# Side chains at the interface of a minibinder and ribosomal protein L29

A phenylalanine in the N-terminal loop of 50S ribosomal protein L29 was the only aromatic residue at the site considered here, which otherwise lay mostly on helices. All structures and effects on binding below came from computational prediction, with no laboratory measurement.

Target sequence: MSTFTPDQLAEAHRALASLLGKCEKVLAGGKLKPAQHTLMRRRTEALRVALALIAAEGKGARAAHTVEEPGC

Starting 84-residue minibinder: NDDDGETPEVRERAEKIARIMIALIAIYRSIKASGGDYKDELRAIKKFLKDLLNKIENSKLSKRFYKKYKDTLDAVKEILKEPQ

A model of the two together, with the target as the first chain:
């Protein structure tokens, strides 16, 4: 069973984050017609979901996120 | 006994991969529908989808998994067949 490599996750994250930034700039420009605005908003939502999933995959498997526990 | 070869750990990882695929399919289709020039982004998404599909195909997964995610996996394969 193979998991994602750090390189795969980093490449995907970089590419999607770049796209998200471009989408956010277009939305901030404020000149989109309603249908184009809806499309761009849906794209940014999907991008944020994908980025969150990729980040969780890179963190959760190796850097277990726990609060500090007394008594161990 | 591993008649399916699928363990809880393998299934959990495959479920995460499938969720990522679903998000990437939505992103890919949104970009294609927009008609903008996002050639580099589309290429990166396709490459990542290919890597994810390879991980699924190299995993010992049950028929239930493939049935549950049939539409997702089919969509990935269709995207990978498309020229840039």
């Amino acid at each position: 069973m193979s998991t994602f490599t750090p390189d795969q996750l980093a490449e995907a994250h970089r590419a999607l984050a770049s796209l998200l930034g471009k989408c956010e700039k277009v939305l901030a420009g404020g000149k989109l017609k309603p249908a184009q605005h809806t499309l761009m908003r849906r794209r940014t939502e999907a991008l944020r979901v994908a980025l969150a999933l990729i980040a969780a995959e890179g963190k959760g498997a190796r850097a277990a996120h726990t609060v500090e526990e007394p008594g161990c | 006994n591993d008649d399916d070869g699928e363990t809880p750990e393998v299934r959990e990882r495959a479920e995460k991969i499938a969720r990522i695929m679903i998000a990437l399919i939505a992103i890919y289709r949104s970009i294609k529908a927009s008609g903008g020039d996002y050639k580099d982004e589309l290429r990166a998404i396709k490459k990542f989808l290919k890597d994810l599909l390879n991980k699924i195909e190299n995993s010992k997964l049950s028929k239930r998994f493939y049935k549950k995610y049939k539409d997702t996996l089919d969509a990935v394969k269709e995207i990978l067949k498309e020229p840039q």

Each mutant was made from the best design so far and compared with it.

## Leucine 52 to alanine

With leucine 52 changed to alanine, the binder was predicted to bind far more tightly. The starting design had no reliable pose, whereas Ala52, on the binder's second helix, rested against target Phe4. The smaller side chain probably made room for that ring. The mutation was carried forward.

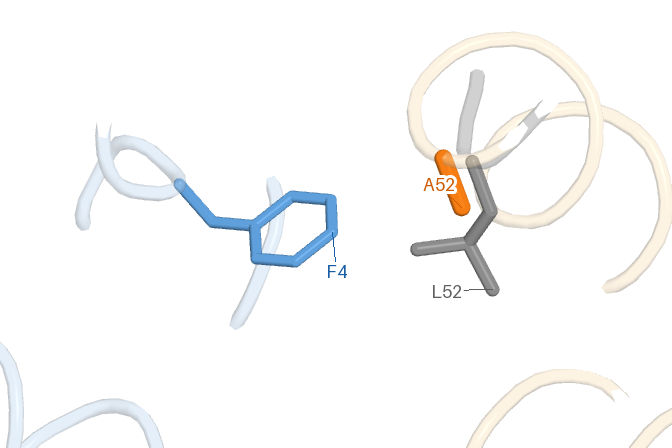
Leucine 52 to alanine beside target Phe4, with the old side chain gray, the new one orange and the target blue. In every panel, a dashed line is a polar contact in that particular model; the text goes by what most predictions agree on, which may be fewer bonds.

## Leucine 24 to glutamine and phenylalanine 48 to leucine

Predicted binding fell sharply after leucine 24 became glutamine and phenylalanine 48 became leucine. Leu24, on the binder's first helix, had touched target Leu16, while Phe48, on the second, had nestled among target Phe4, Gln8, Leu9, Ala12 and Ile54. No convincing pose remained. Added polarity, the lost ring or both could have been responsible, and neither mutation was kept.

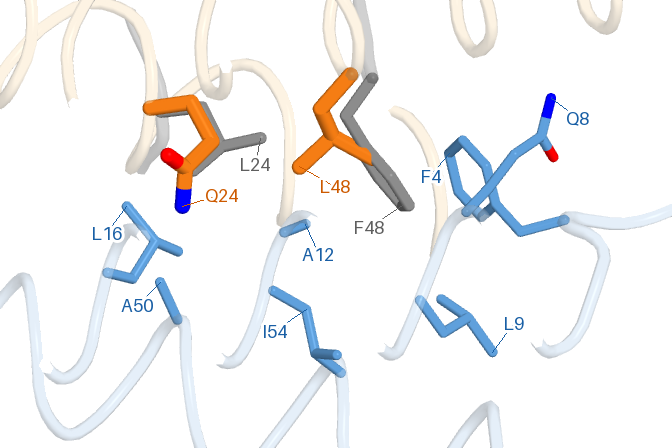
Leucine 24 to glutamine and phenylalanine 48 to leucine, with target Phe4, Leu9, Leu16 and Ile54.

## Phenylalanine 48 to arginine

Phenylalanine 48 to arginine came next, and predicted affinity worsened greatly. The binder could no longer be placed with confidence, probably because burying a charge in the ring's largely nonpolar pocket was costly. Phenylalanine stayed.

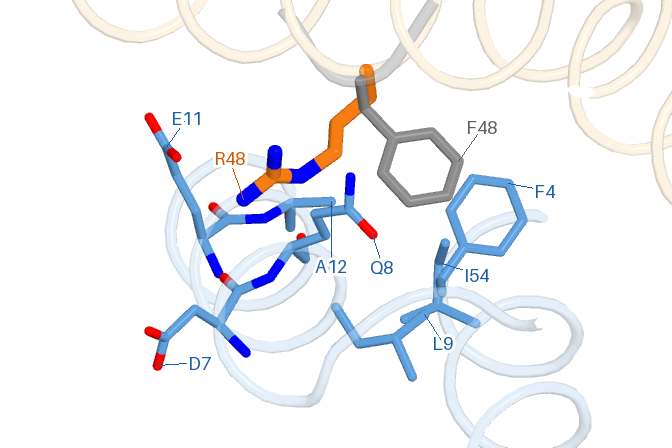
Phenylalanine 48 to arginine, laid onto the earlier pose among target Phe4, Gln8, Leu9, Ala12 and Ile54.

## Alanine 52 to phenylalanine

Under alanine 52 to phenylalanine, the modelled interface became much weaker. The new ring still reached target Phe4, but binder Phe48 no longer did. Binder Glu41 also lost its hydrogen bond to target Ser18, and binder Lys47 its salt bridge to target Glu11, suggesting that the bulk had shifted the helix. Alanine stayed.

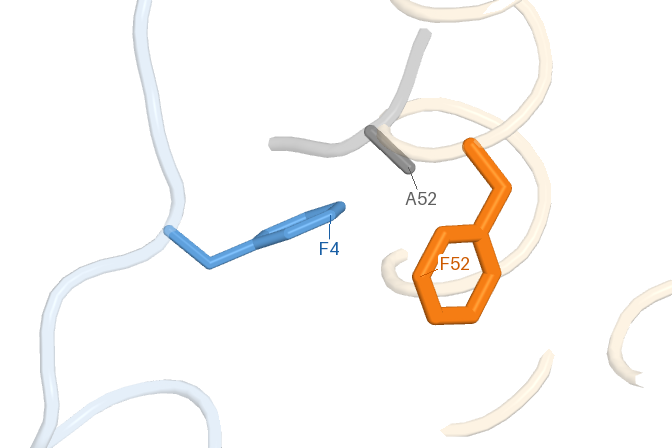
Alanine 52 to phenylalanine beside target Phe4.

## Alanine 52 to tyrosine

Once alanine 52 became tyrosine, the binder was predicted to bind far more loosely. Contact with target Phe4 persisted, and binder Phe48 gained target Ala15. However, binder Glu41 lost Ala15 and its hydrogen bond to target Ser18, and the salt bridge to target Glu11 broke again. Crowding seemed likely here too, and the mutant was set aside.

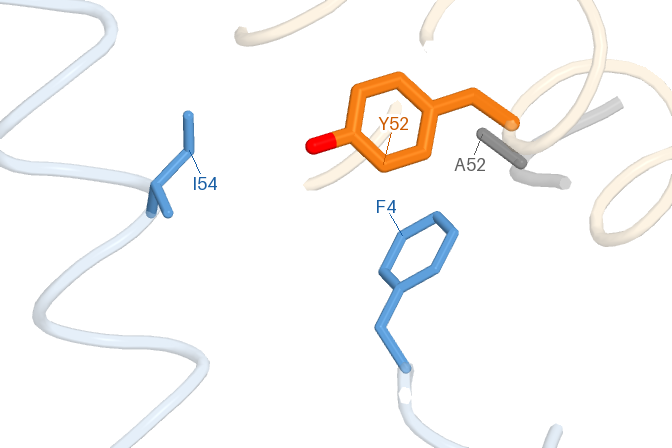
Alanine 52 to tyrosine, with target Phe4 and Ile54.

## Alanine 52 to valine

Predicted binding after alanine 52 to valine was reduced. Both residues touched target Phe4, so the contacts offered no explanation. Valine's branching suits helices poorly, and every larger residue tried here fared worse than alanine, suggesting limited space. Alanine remained.

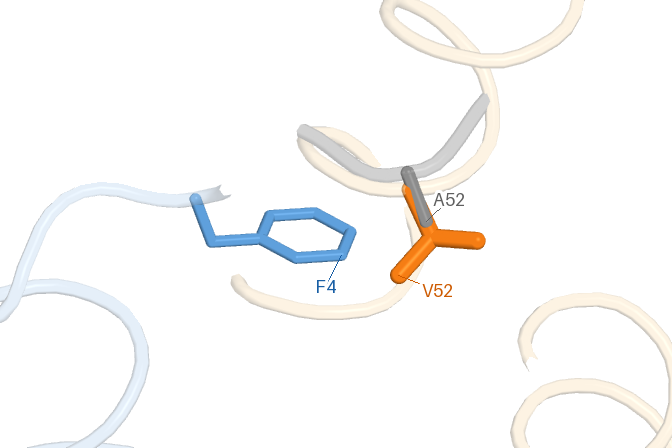
Alanine 52 to valine beside target Phe4.

## Isoleucine 27 to arginine

Isoleucine 27 was changed to arginine, and computed affinity dropped steeply. From the first helix, isoleucine had lain against target Ala46 and Leu47, but the mutant had no dependable pose. That nonpolar patch presumably could not compensate for stripping water from a charged group. The mutation was discarded.

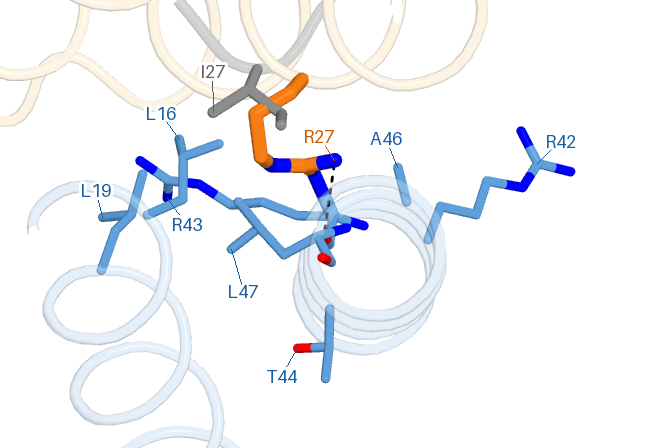
Isoleucine 27 to arginine, with target Arg43, Ala46 and Leu47.

## Aspartate 51 to leucine

With aspartate 51 changed to leucine, the modelled interface was about as strong as before. This second-helix position traded a hydrogen bond to target Gln8 for packing against target Phe4 and Gln8, while binder Phe48 lost touch with target Gln8 and Ile54. Gains and losses may have cancelled. Aspartate was retained.

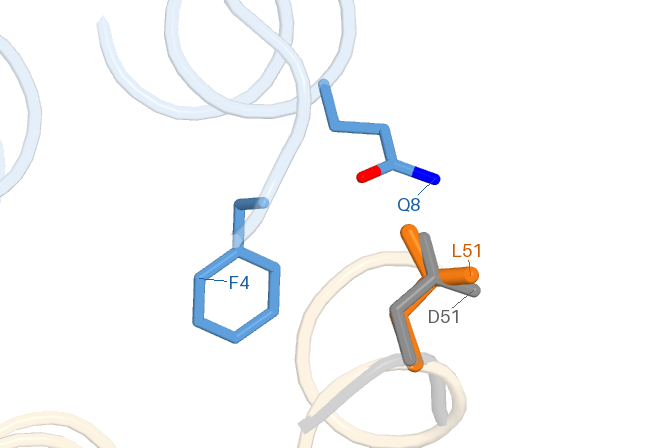
Aspartate 51 to leucine, with target Phe4 and Gln8.

## Alanine 44 to aspartate

Once alanine 44 became aspartate, the binder was expected to hold the target more loosely. Alanine, on the second helix, had only grazed target Glu11 and Ala15, whereas aspartate pressed against Ala15. A carboxylate beside a methyl group and near another acid was probably unfavorable despite the closer contact. Alanine stayed.

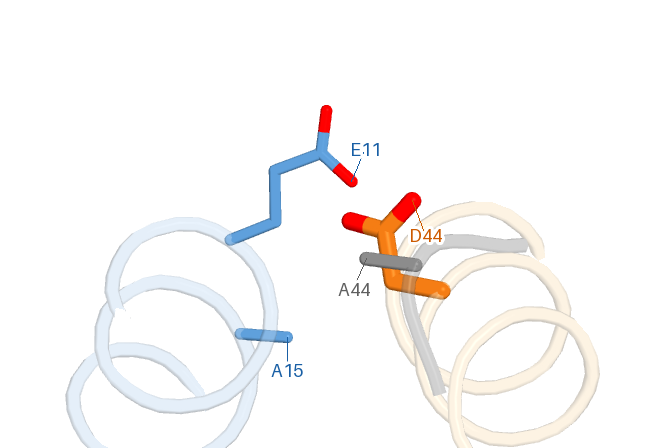
Alanine 44 to aspartate, with target Glu11 and Ala15.

## Isoleucine 31 to alanine and serine 34 to aspartate

Predicted binding improved after isoleucine 31 to alanine and serine 34 to aspartate, both on the first helix. Position 31 gave up target Leu19 but still touched target Arg43. Position 34, previously just brushing that arginine, formed a salt bridge with it. Arg43 also gained packing from binder Ser30 and a hydrogen bond from binder Tyr38, while binder Asp37 made a backbone hydrogen bond to target Lys22.

Charge pairing and extra room may both have helped, but neither mutation was tested alone. Both were carried forward.

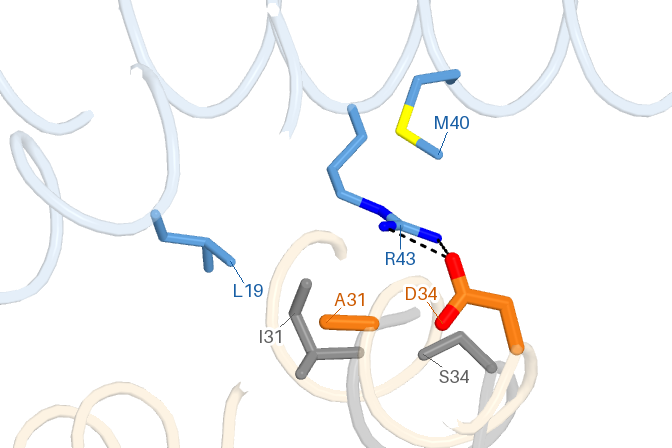
Isoleucine 31 to alanine and serine 34 to aspartate, with target Leu19, Met40 and Arg43.

## Serine 30 to valine

The next mutant changed serine 30 to valine, and predicted affinity worsened. This first-helix serine had held target Arg43 through backbone and side-chain hydrogen bonds as well as packing. Valine, lacking a hydroxyl, kept only the packing. Arg43 also lost its contact with binder Ala31 and its hydrogen bond with binder Tyr38. New contacts from binder Arg13 to target Met1 and binder Ile27 to target Leu16 apparently could not make up for this, and serine stayed.

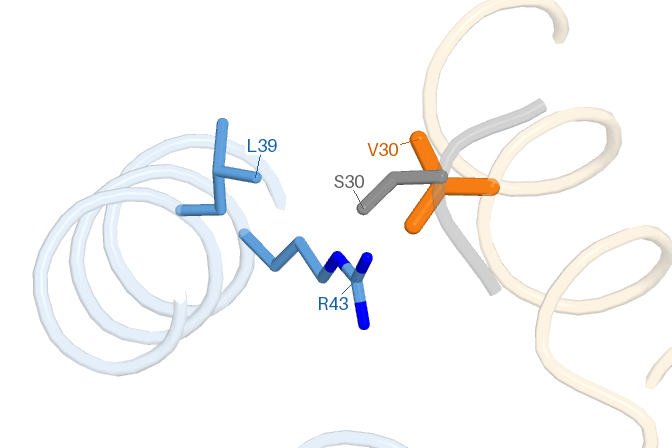
Serine 30 to valine, with target Leu39 and Arg43.

## Phenylalanine 48 to lysine

Under phenylalanine 48 to lysine, the computed interface became far weaker. As with arginine, no reliable pose remained, reinforcing the inference that the pocket around target Phe4, Leu9 and Ile54 tolerated positive charge poorly. The ring was retained.

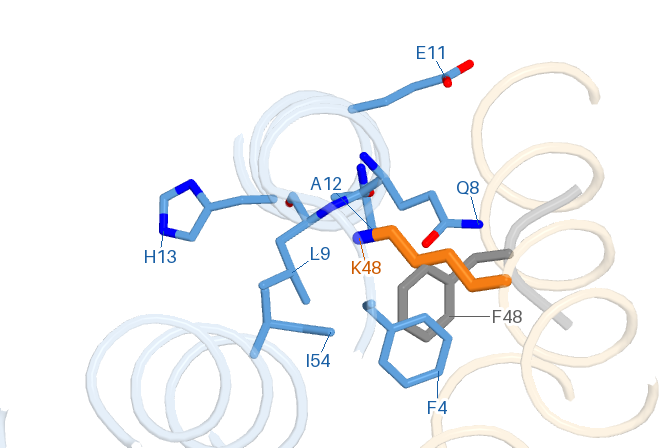
Phenylalanine 48 to lysine, laid onto the earlier pose among target Phe4, Gln8, Leu9, Ala12 and Ile54.

## Alanine 23 to valine

With alanine 23 changed to valine, the binder was predicted to bind more tightly. Alanine, on the first helix, had reached only target Ala50, while valine also met target Ala46 and Val49. Its extra methyl groups probably filled spare room along this nonpolar surface. The mutation joined the best design so far.

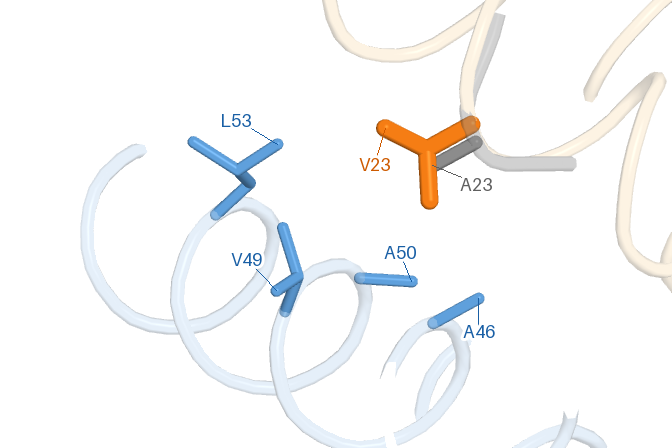
Alanine 23 to valine, with target Ala46, Val49, Ala50 and Leu53.

## Lysine 55 to leucine

Predicted binding after lysine 55 to leucine was essentially unchanged. From the second helix, lysine had hydrogen-bonded to target Ser2 and the backbones of Ser2 and Thr3, and leaned on target Phe4. Leucine packed against those same residues, and binder Ser59 gained contact with target Met1. Packing seemingly replaced the polar bonds without net benefit, and lysine stayed.

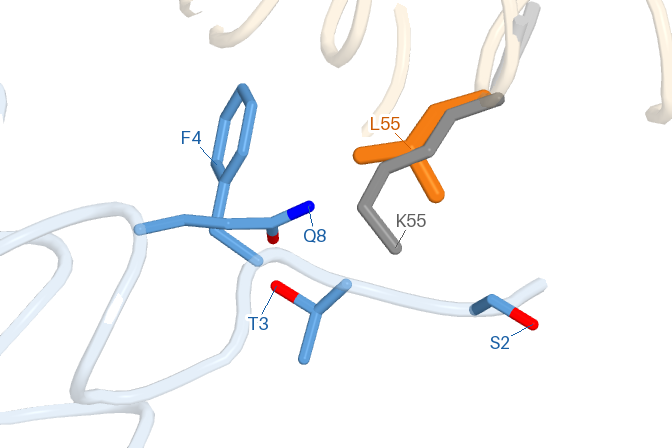
Lysine 55 to leucine, with target Ser2, Thr3, Phe4 and Gln8.

## Serine 59 to alanine

Serine 59 to alanine followed, and computed affinity held roughly steady. This loop position went from skimming target Met1 to resting on it, and binder Ile17 also reached Met1. Contacts with a potentially mobile chain end may have been worth little. The mutation was not kept.

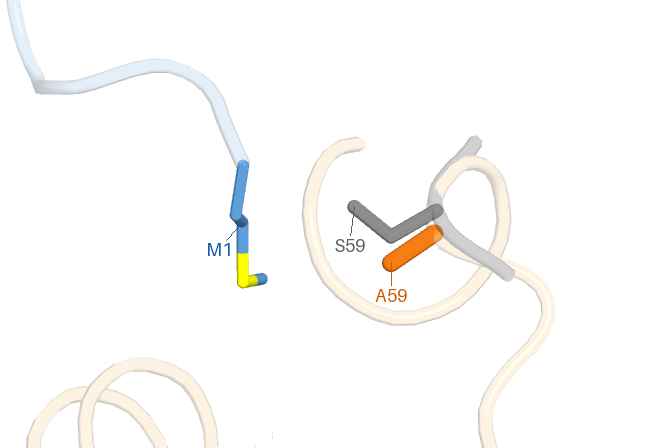
Serine 59 to alanine beside target Met1.

## Arginine 13 to tryptophan and arginine 19 to glycine

Under arginine 13 to tryptophan and arginine 19 to glycine, the modelled interface weakened. Position 13 touched target Met1 before and after, while position 19 lost its faint contact with target Leu53. Glycine may have destabilized the first helix, which held both positions, but the two effects could not be separated. Both arginines stayed.

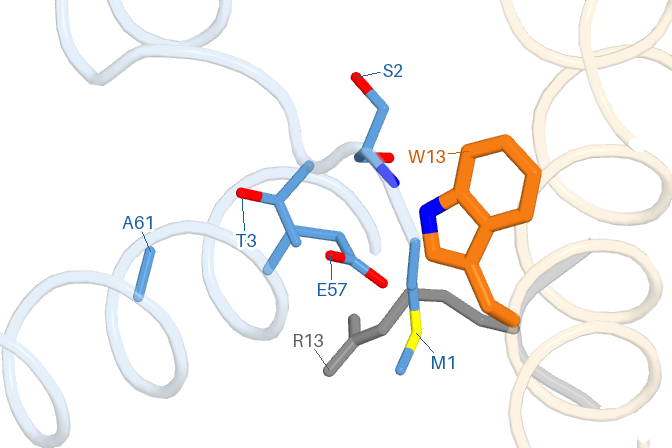
Arginine 13 to tryptophan, with target Met1, Ser2, Thr3 and Glu57.

## Lysine 16 to asparagine and glutamate 41 to phenylalanine

Once lysine 16 became asparagine and glutamate 41 became phenylalanine, the binder was predicted to bind more loosely. Position 16, on the first helix, scarcely reached target Glu57 either way. Glu41, on the second, had lain against target Ala15 and Leu19, hydrogen-bonded to target Ser18 and paired with target Lys22.

Phenylalanine kept the nonpolar partners and added target Leu16, but lost both polar ones. Binder Asp37 and Tyr38 also let go of Lys22, and binder Phe48 of target Gln8. The lost polar bonds were a plausible cause, although neither mutation was isolated. Neither was kept.

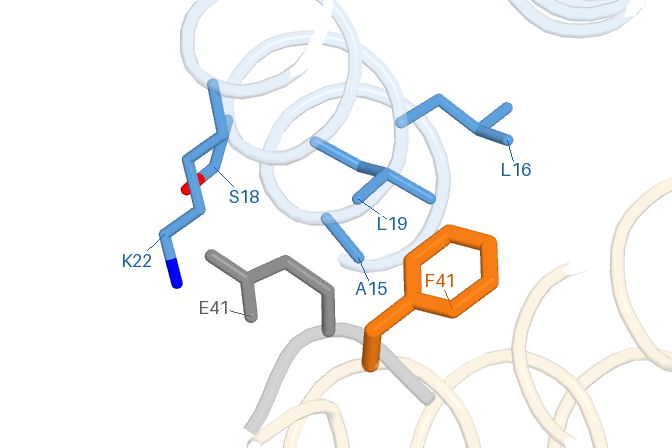
Glutamate 41 to phenylalanine, with target Ala15, Leu16, Ser18, Leu19 and Lys22.

## What this target wants from a binder

The best design overall combined alanine 23 to valine, isoleucine 31 to alanine, serine 34 to aspartate and leucine 52 to alanine. It had a confidently modelled interface and was predicted to bind far better than the start.

Final sequence: NDDDGETPEVRERAEKIARIMIVLIAIYRSAKADGGDYKDELRAIKKFLKDALNKIENSKLSKRFYKKYKDTLDAVKEILKEPQ

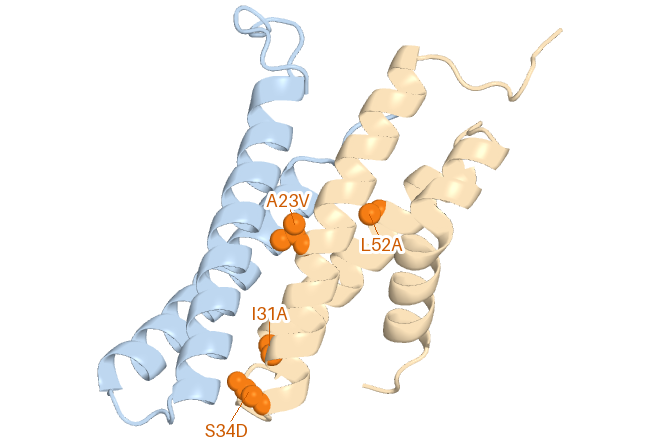
The final complex, with the target pale blue, the binder pale orange and side chains differing from the start as orange spheres.

The predictions favored a closely fitted nonpolar center: phenylalanine at binder position 48 and a small alanine at 52 beside target Phe4, with binder Val23, Leu24 and Ile27 against the target's helices. Around it they favored polar partners, with binder Ser30 and the jointly introduced Ala31 and Asp34 surrounding target Arg43, and probably binder Glu41 facing target Ser18 and Lys22.

More hydrophobic residues at binder positions 51, 55 and 59 brought no clear predicted gain. The predictions argued against positive charge at 27 or 48, added bulk at 52, aspartate at 44 and giving up the hydrogen bonds at 30.